# Shaping a minibinder against a nuclear transport factor 2 family protein

This site asked a binder to satisfy charged and nonpolar groups at close quarters. The target, a nuclear transport factor 2 family protein from Betaproteobacteria, presented a helical stretch mixing alanine and leucine with arginine and glutamate, alongside strands and proline-containing loops.

Target sequence: MPSPEQVVQAQLDAYNARDLDALLACYAADACMYAYPATLVAQGHAAIRERMRLRFAEPDLHAELRRRVVLGEVVIDDEIVTRNFPEGRGTQAMTMIYRVADGRIIDASVIAGTPVLDER

Starting minibinder, 81 residues: EIEEVIYDYFSKIWARAKEVIRELLEKLDKIERGTDASSEELEAVKQAIKSMVVEFVQIRGIKQDVDEVFEEVLEEIRKNR

In silico complex, binder last:
């Protein structure tokens, strides 16, 4: 059974590969995604899939892991994500908080920073 | 006003995510007309749209209730089908 850190790394790798099936395999069937602190944005594989289809449509999407903290079953990833915002390409700091049980992510919360647009 | 801001925001992302948004709109239309779509599919589509709204509210600093903005976005998306 993969460790919490191994599961979260596999999720990041799938995200950066835009591999929906590999990404969903990292999540429990009833897993919840939140905008921090408690705004539910997806529950279950069907909702997570549709959310990720929207995100994966961004041509420059890439999450760079800057720092990881592992606290038992909780993994916290501090990332800089390249995004295609309506205003243009830019970067956004994101802190991801994952809780892992039985080798699967059971919930994930995101704290999103203010986007910084690329210079033109 | 808020409707114009929503329209402007989503019209800019339409070209980049056009296929995915069109598929979400088709699923929503099927559910509203009582075709094959399940309640799970309806919730998945609504949650995907709501996640876009949450991002929009955060990026633009909108103070209006997320659920109210969400209903306005759904209305605007339907108008543009």
């Amino acid at each position: 059974m993969p460790s919490p850190e191994q599961v979260v790394q596999a999720q990041l790798d799938a995200y950066n590969a835009r591999d929906l099936d590999a990404l969903l395999a990292c999540y429990a069937a009833d897993a919840c995604m939140y905008a921090y602190p408690a705004t539910l944005v997806a529950q279950g594989h069907a909702a997570i899939r549709e959310r990720m289809r929207l995100r994966f449509a961004e041509p420059d999407l890439h999450a760079e892991l800057r720092r990881r903290v592992v606290l038992g079953e909780v993994v916290i990833d501090d990332e800089i994500v390249t995004r295609n915002f309506p205003e243009g390409r830019g970067t956004q700091a994101m802190t991801m908080i994952y809780r892992v049980a039985d080798g699967r992510i059971i919930d994930a919360s995101v704290i999103a920073g203010t986007p910084v647009l690329d210079e033109r | 006003e808020i409707e114009e801001v929503i329209y402007d925001y989503f019209s800019k992302i339409w070209a980049r995510a056009k296929e995915v948004i069109r598929e979400l709109l088709e699923k929503l239309d099927k559910i509203e007309r009582g075709t094959d779509a399940s309640s799970e599919e309806l919730e998945a589509v609504k949650q995907a749209i709501k996640s876009m709204v949450v991002e929009f509210v955060q990026i633009r600093g909108i103070k209006q209730d997320v659920d109210e903005v969400f209903e306005e976005v759904l209305e605007e998306i339907r108008k543009n089908r």

None of these binders was made or assayed, so all structures and effects on binding are predictions. Each step mutated the best design so far, called the reference, and was compared with it.

## Binder helices 4 and 1

Step 1, E68D, shortened Glu68 in binder helix 4, which had no lasting contact with the target. Affinity was expected to stay about the same, and the reference stood. Asp68 made no steady contact either, consistent with a conservative change outside the interface.

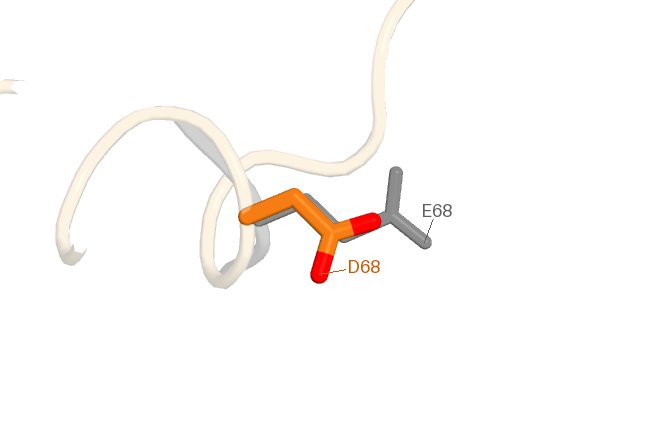
E68D, with the old side chain gray and the new one orange; target residues, blue in other close-ups, are too distant to appear. Here and below, any dashes link polar atoms that lie close in one sampled model; the text counts only contacts that most of the models share.

Step 2 was Y9R, in helix 1, where Tyr9 rested against target Pro86. The mutation was expected to reduce affinity and was dropped. The variant could not be placed reliably on the target. An aromatic ring probably suited the nonpolar ring of proline better than a flexible, charged chain did.

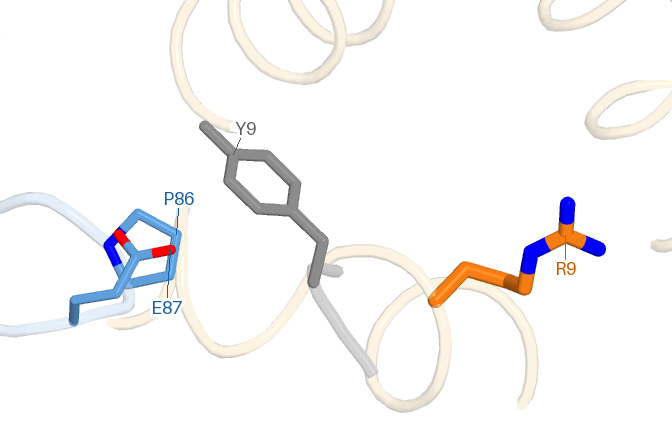
Y9R laid onto the reference pose, beside target Pro86 and Glu87.

## The target's helical face and neighboring strand

In step 3, L24F replaced a helix 2 leucine that lay against target Glu50 and Leu54. Reduced affinity was expected, so leucine stayed. No dependable binding mode emerged, perhaps because the space fitted a medium-sized aliphatic side chain better than a broad, rigid ring.

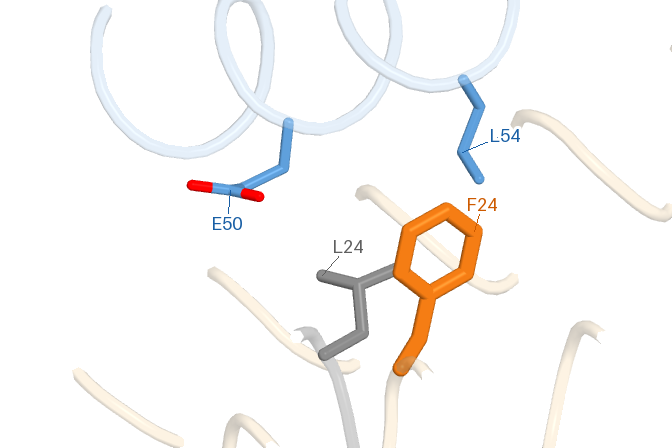
L24F laid onto the reference pose, with target Glu50 and Leu54.

Step 4 combined W14P, Q47F and Q58A. Trp14, in the binder loop before helix 2, had no steady partner. In helix 3, Gln47 touched target Ala42 and Ala47 and hydrogen-bonded to the Gln43 backbone, while Gln58 grazed target Ala35. Together the mutations were expected to enhance affinity, and all three entered the reference.

Phe47 spread across target Leu40, Val41, Ala42, Gln43 and Ala47, Pro14 met target Pro59, and Ala58 made no lasting contact. Binder Arg16 gained contact with target Ala57 but lost its hydrogen bond to the Phe85 backbone, and binder Ser51 left target Val41. Broader nonpolar packing may have outweighed the lost hydrogen bonds, though no single mutation could be credited.

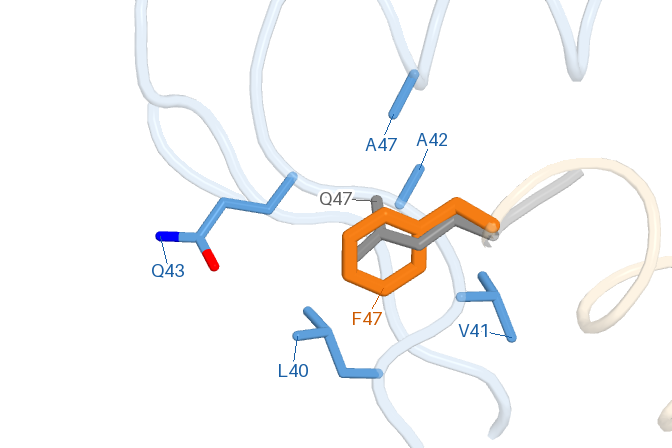
Q47F with target Leu40, Val41, Ala42, Gln43 and Ala47.

Step 5 changed helix 2 with V20T, E23A and L24S. Val20 had contacted target Arg53 and Leu54, Glu23 had formed a salt bridge with that arginine, and Leu24 had covered target Glu50 and Leu54. The set was expected to reduce affinity sharply and was discarded. The model gave no trustworthy complex. Making two nonpolar contacts polar while removing a charge pair was a plausible cause, but the effects could not be separated.

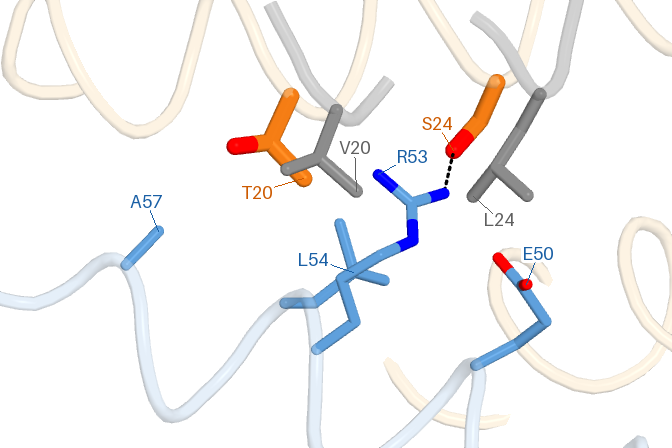
V20T and L24S with target Glu50, Arg53, Leu54 and Ala57.

Step 6, A17V, enlarged a helix 2 alanine that only brushed target Leu54 and Ala57. This was expected to enhance affinity, and the variant became the reference. Val17 settled against target Ala57 and Glu58, its extra methyl groups probably filling space that alanine had left open.

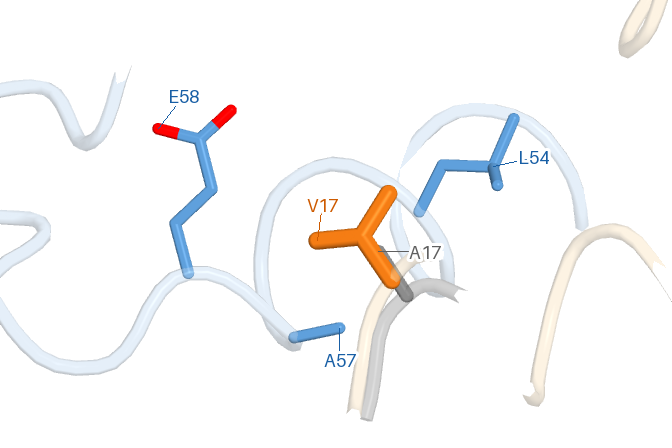
A17V with target Leu54, Ala57 and Glu58.

Further along helix 2, step 7 made K27R at a lysine salt-bridged to target Glu50. Expected affinity hardly moved, and Lys27 was retained. Arg27 kept the bridge but lay near the like charge of target Arg53, and binder Leu24 lost contact with target Glu50. The larger cation apparently offered no net advantage.

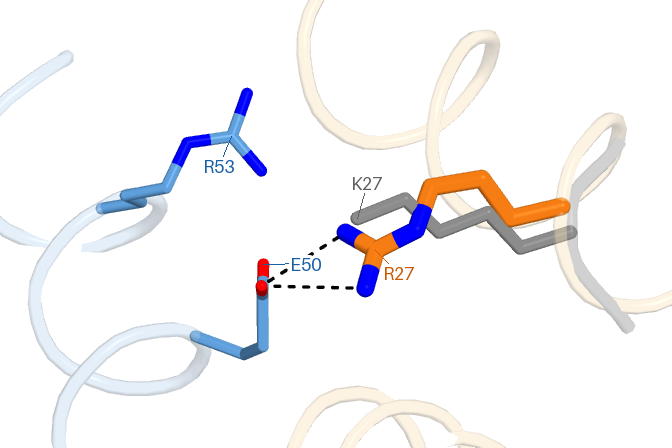
K27R with target Glu50 and Arg53.

Step 8 was A44L, in helix 3, where Ala44 sat against target Ala46 and Ala47. A large reduction in affinity was expected, and the reference was unchanged. The binder's placement became uncertain. Facing alanines let helices approach closely, so leucine probably had too little room.

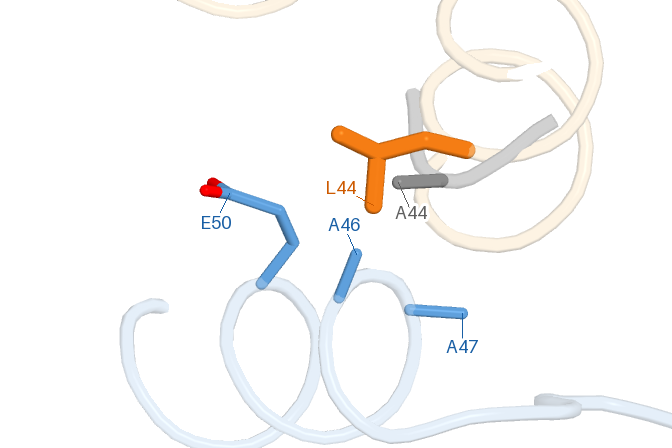
A44L with target Ala46, Ala47 and Glu50.

Step 9 joined L24S with F47L and R60Y. Leu24 had touched target Glu50 and Leu54, Phe47 had covered target Leu40 through Gln43 and Ala47, and Arg60 in helix 3 had formed a salt bridge with target Glu87. The combination was expected to reduce affinity greatly and was not kept. With no reliable complex, the cause remained open: thinner packing at either patch, loss of the charge pair, or both could have contributed.

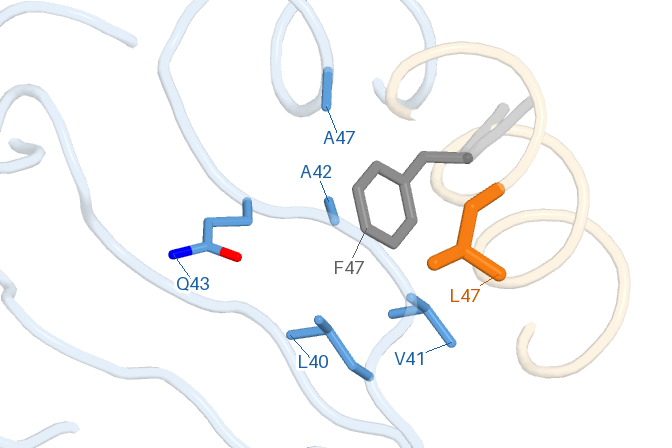
F47L laid onto the reference pose, with target Leu40 through Gln43 and Ala47.

## Around target Leu54 and Ala57

Step 10, V17T, altered the binder valine lying against target Ala57 and Glu58. It was expected to reduce affinity, so Val17 remained. Thr17 only skimmed target Leu54, Ala57 and Glu58. Threonine has nearly the shape of valine, with a hydroxyl in place of one methyl, which suggested that this position needed nonpolar surface as well as size.

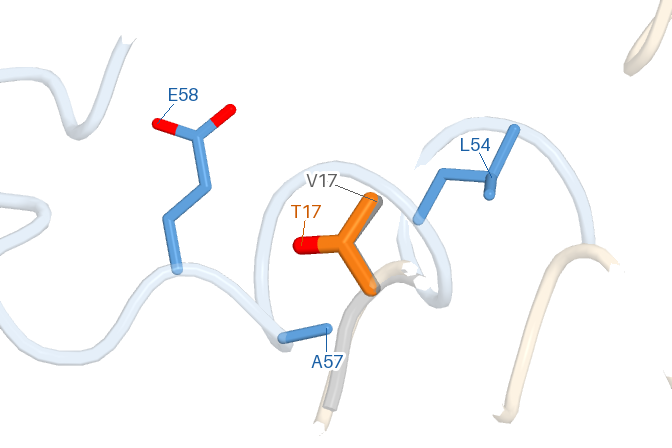
V17T with target Leu54, Ala57 and Glu58.

Step 11 brought together R16A, M52F and V53A. Arg16 in helix 2 contacted target Ala57; in helix 3, Met52 contacted target Leu54 and Val53 had no steady target partner. Expected affinity fell steeply, and none of the mutations was carried forward. No convincing arrangement was found. Crowding by phenylalanine or altered packing within the binder was possible, but the step isolated neither.

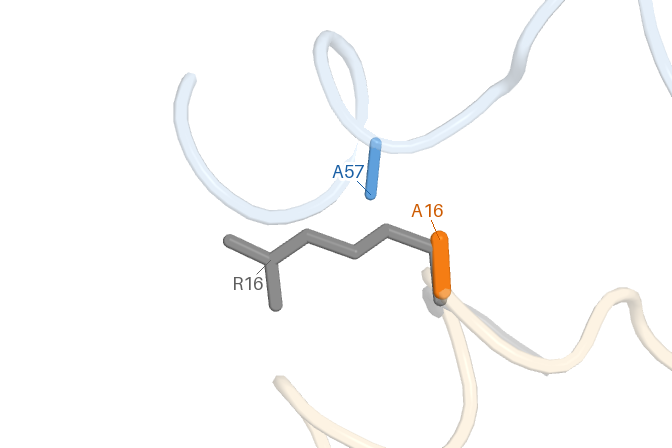
R16A with target Ala57.

## Across the target's strand, helix and loops

In step 12, K50F replaced a helix 3 lysine that hydrogen-bonded to the backbone of target Leu40. Enhanced affinity was expected, and Phe50 joined the reference. Its ring lay against target Thr39. Covering that strand surface may have been worth more than a hydrogen bond from a flexible lysine competing with water.

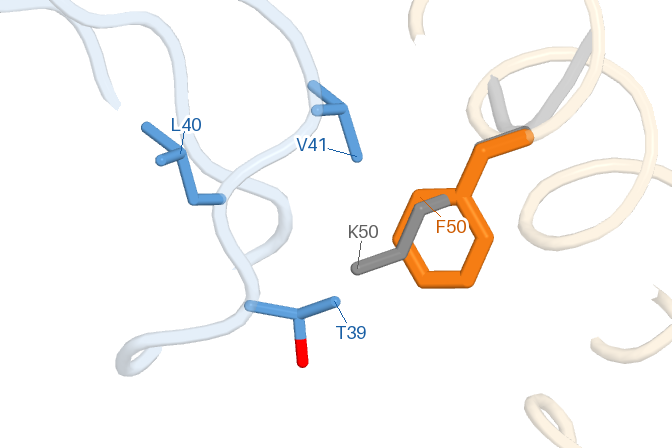
K50F with target Thr39, Leu40 and Val41.

Step 13, L24K, returned to the binder leucine against target Glu50 and Leu54. The mutation was expected to reduce affinity severely and was set aside. Its contacts could not be assigned with confidence. Although lysine could in principle pair with the glutamate, nonpolar cover for the target leucine seemed to matter more.

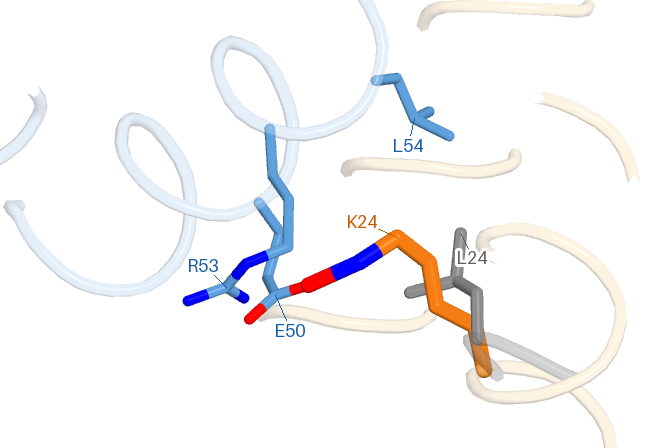
L24K with target Glu50, Arg53 and Leu54.

Step 14 made P14V in the binder loop, where Pro14 by then lightly touched target Pro59 and Asn84. Affinity was expected to drop substantially, so proline stayed. The variant had no well-defined position on the target. Such light contacts did not explain the loss; proline's restricted backbone may have held the loop in a useful shape.

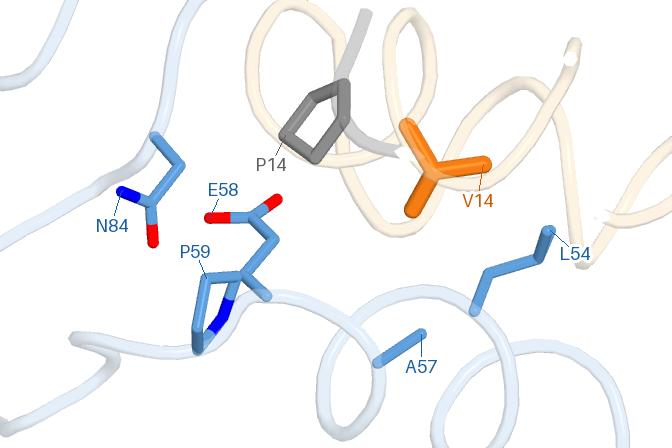
P14V laid onto the reference pose, with target Leu54, Ala57, Glu58, Pro59 and Asn84.

Step 15 introduced A44W at the binder alanine facing target Ala46 and Ala47. It was expected to reduce affinity greatly, and Ala44 was kept. As with leucine, no credible complex formed, strengthening the inference that the helices met too closely for a large side chain.

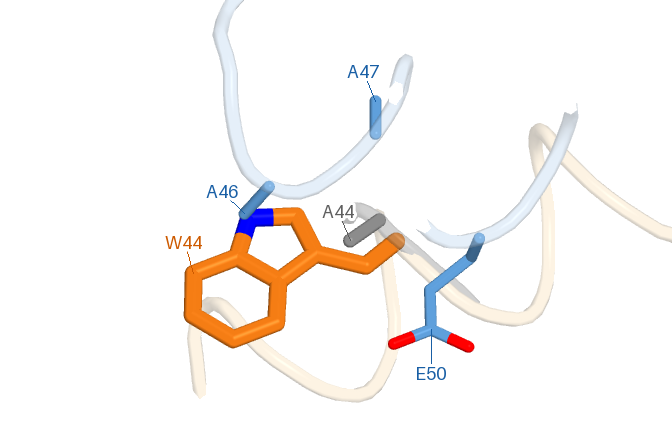
A44W with target Ala46, Ala47 and Glu50.

Step 16, R16G, removed the side chain near the start of helix 2 that leaned on target Ala57. The mutation was expected to enhance affinity strongly and was adopted into the reference. Gly16 made only glancing contact with that alanine, while binder Ile13 lost target Pro86 and binder Ile59 lost target Pro115. The contacts did not account for the gain. Glycine may have allowed a more favorable turn from the loop into the helix.

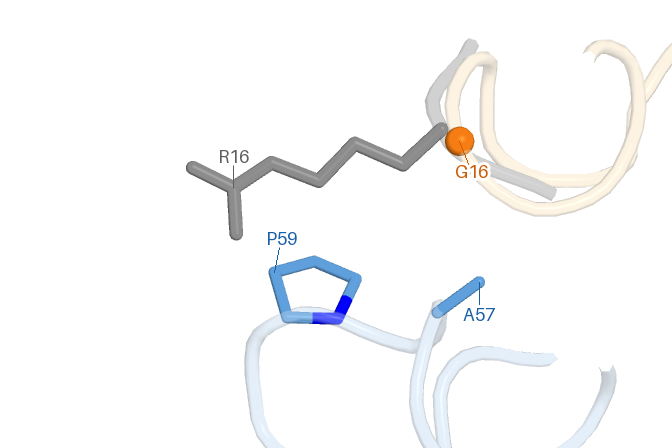
R16G with target Ala57 and Pro59.

Step 17 combined V5A, L24Q and A58Q. Val5 in helix 1 and Ala58 in helix 3 had no lasting target contacts, while Leu24 still lay against target Glu50 and Leu54. The trio was expected to reduce affinity, and the reference held.

Gln24 hydrogen-bonded to the backbone and side chain of target Glu50 and still touched Leu54. Ala5 had no steady partner, and Gln58 grazed target Ala112. Binder Ile21, Ser51 and Ile59 gained contacts with target Leu54, Val41 and Pro115, respectively, while binder Pro14 lost target Pro59. The new hydrogen bonds may not have repaid the cost of stripping water from glutamine, although the other mutations could also have been responsible.

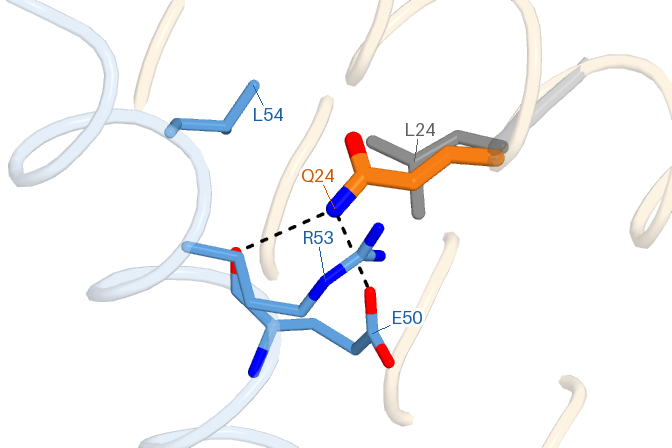
L24Q with target Glu50, Arg53 and Leu54.

## The whole interface

The best design was the reference from step 16, carrying W14P, R16G, A17V, Q47F, K50F and Q58A. Together these were expected to enhance affinity greatly over the start, and the interface was predicted with confidence.

Final sequence: EIEEVIYDYFSKIPAGVKEVIRELLEKLDKIERGTDASSEELEAVKFAIFSMVVEFVAIRGIKQDVDEVFEEVLEEIRKNR

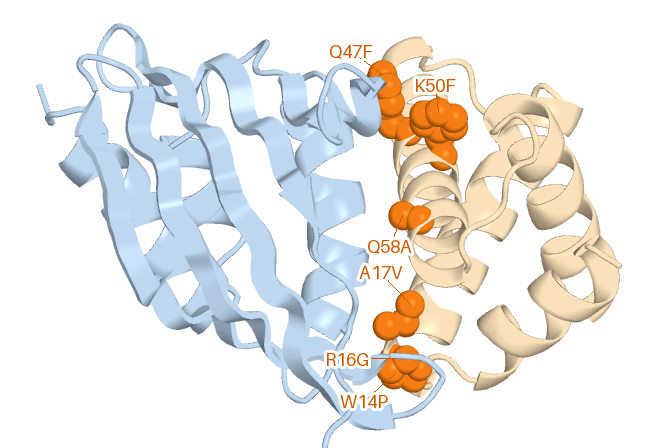
The final complex, with the target pale blue, the binder pale orange and side chains that differ from the start as orange spheres.

The predictions favored nonpolar cover for the target helix: binder Val20, Leu24 and Met52 around target Leu54, binder Val17 at target Ala57, and a small binder Ala44 opposite target Ala46 and Ala47. Aromatic rings suited the flanks, with binder Phe47 and Phe50 on the strand and Tyr9 on target Pro86, although Phe47 was never varied alone. At the entry to binder helix 2, Pro14 and Gly16 were preferred, possibly for backbone shape.

Modelled salt bridges completed the interface, linking binder Glu23 to target Arg53, Lys27 to target Glu50, Glu55 to target Arg55 and Arg83, and Arg60 to target Glu87, though their individual worth was not established. The predictions disfavored bulk at binder position 44, arginine at 9, valine at 14, threonine at 17, and every design that replaced Leu24 with an aromatic, polar or charged residue.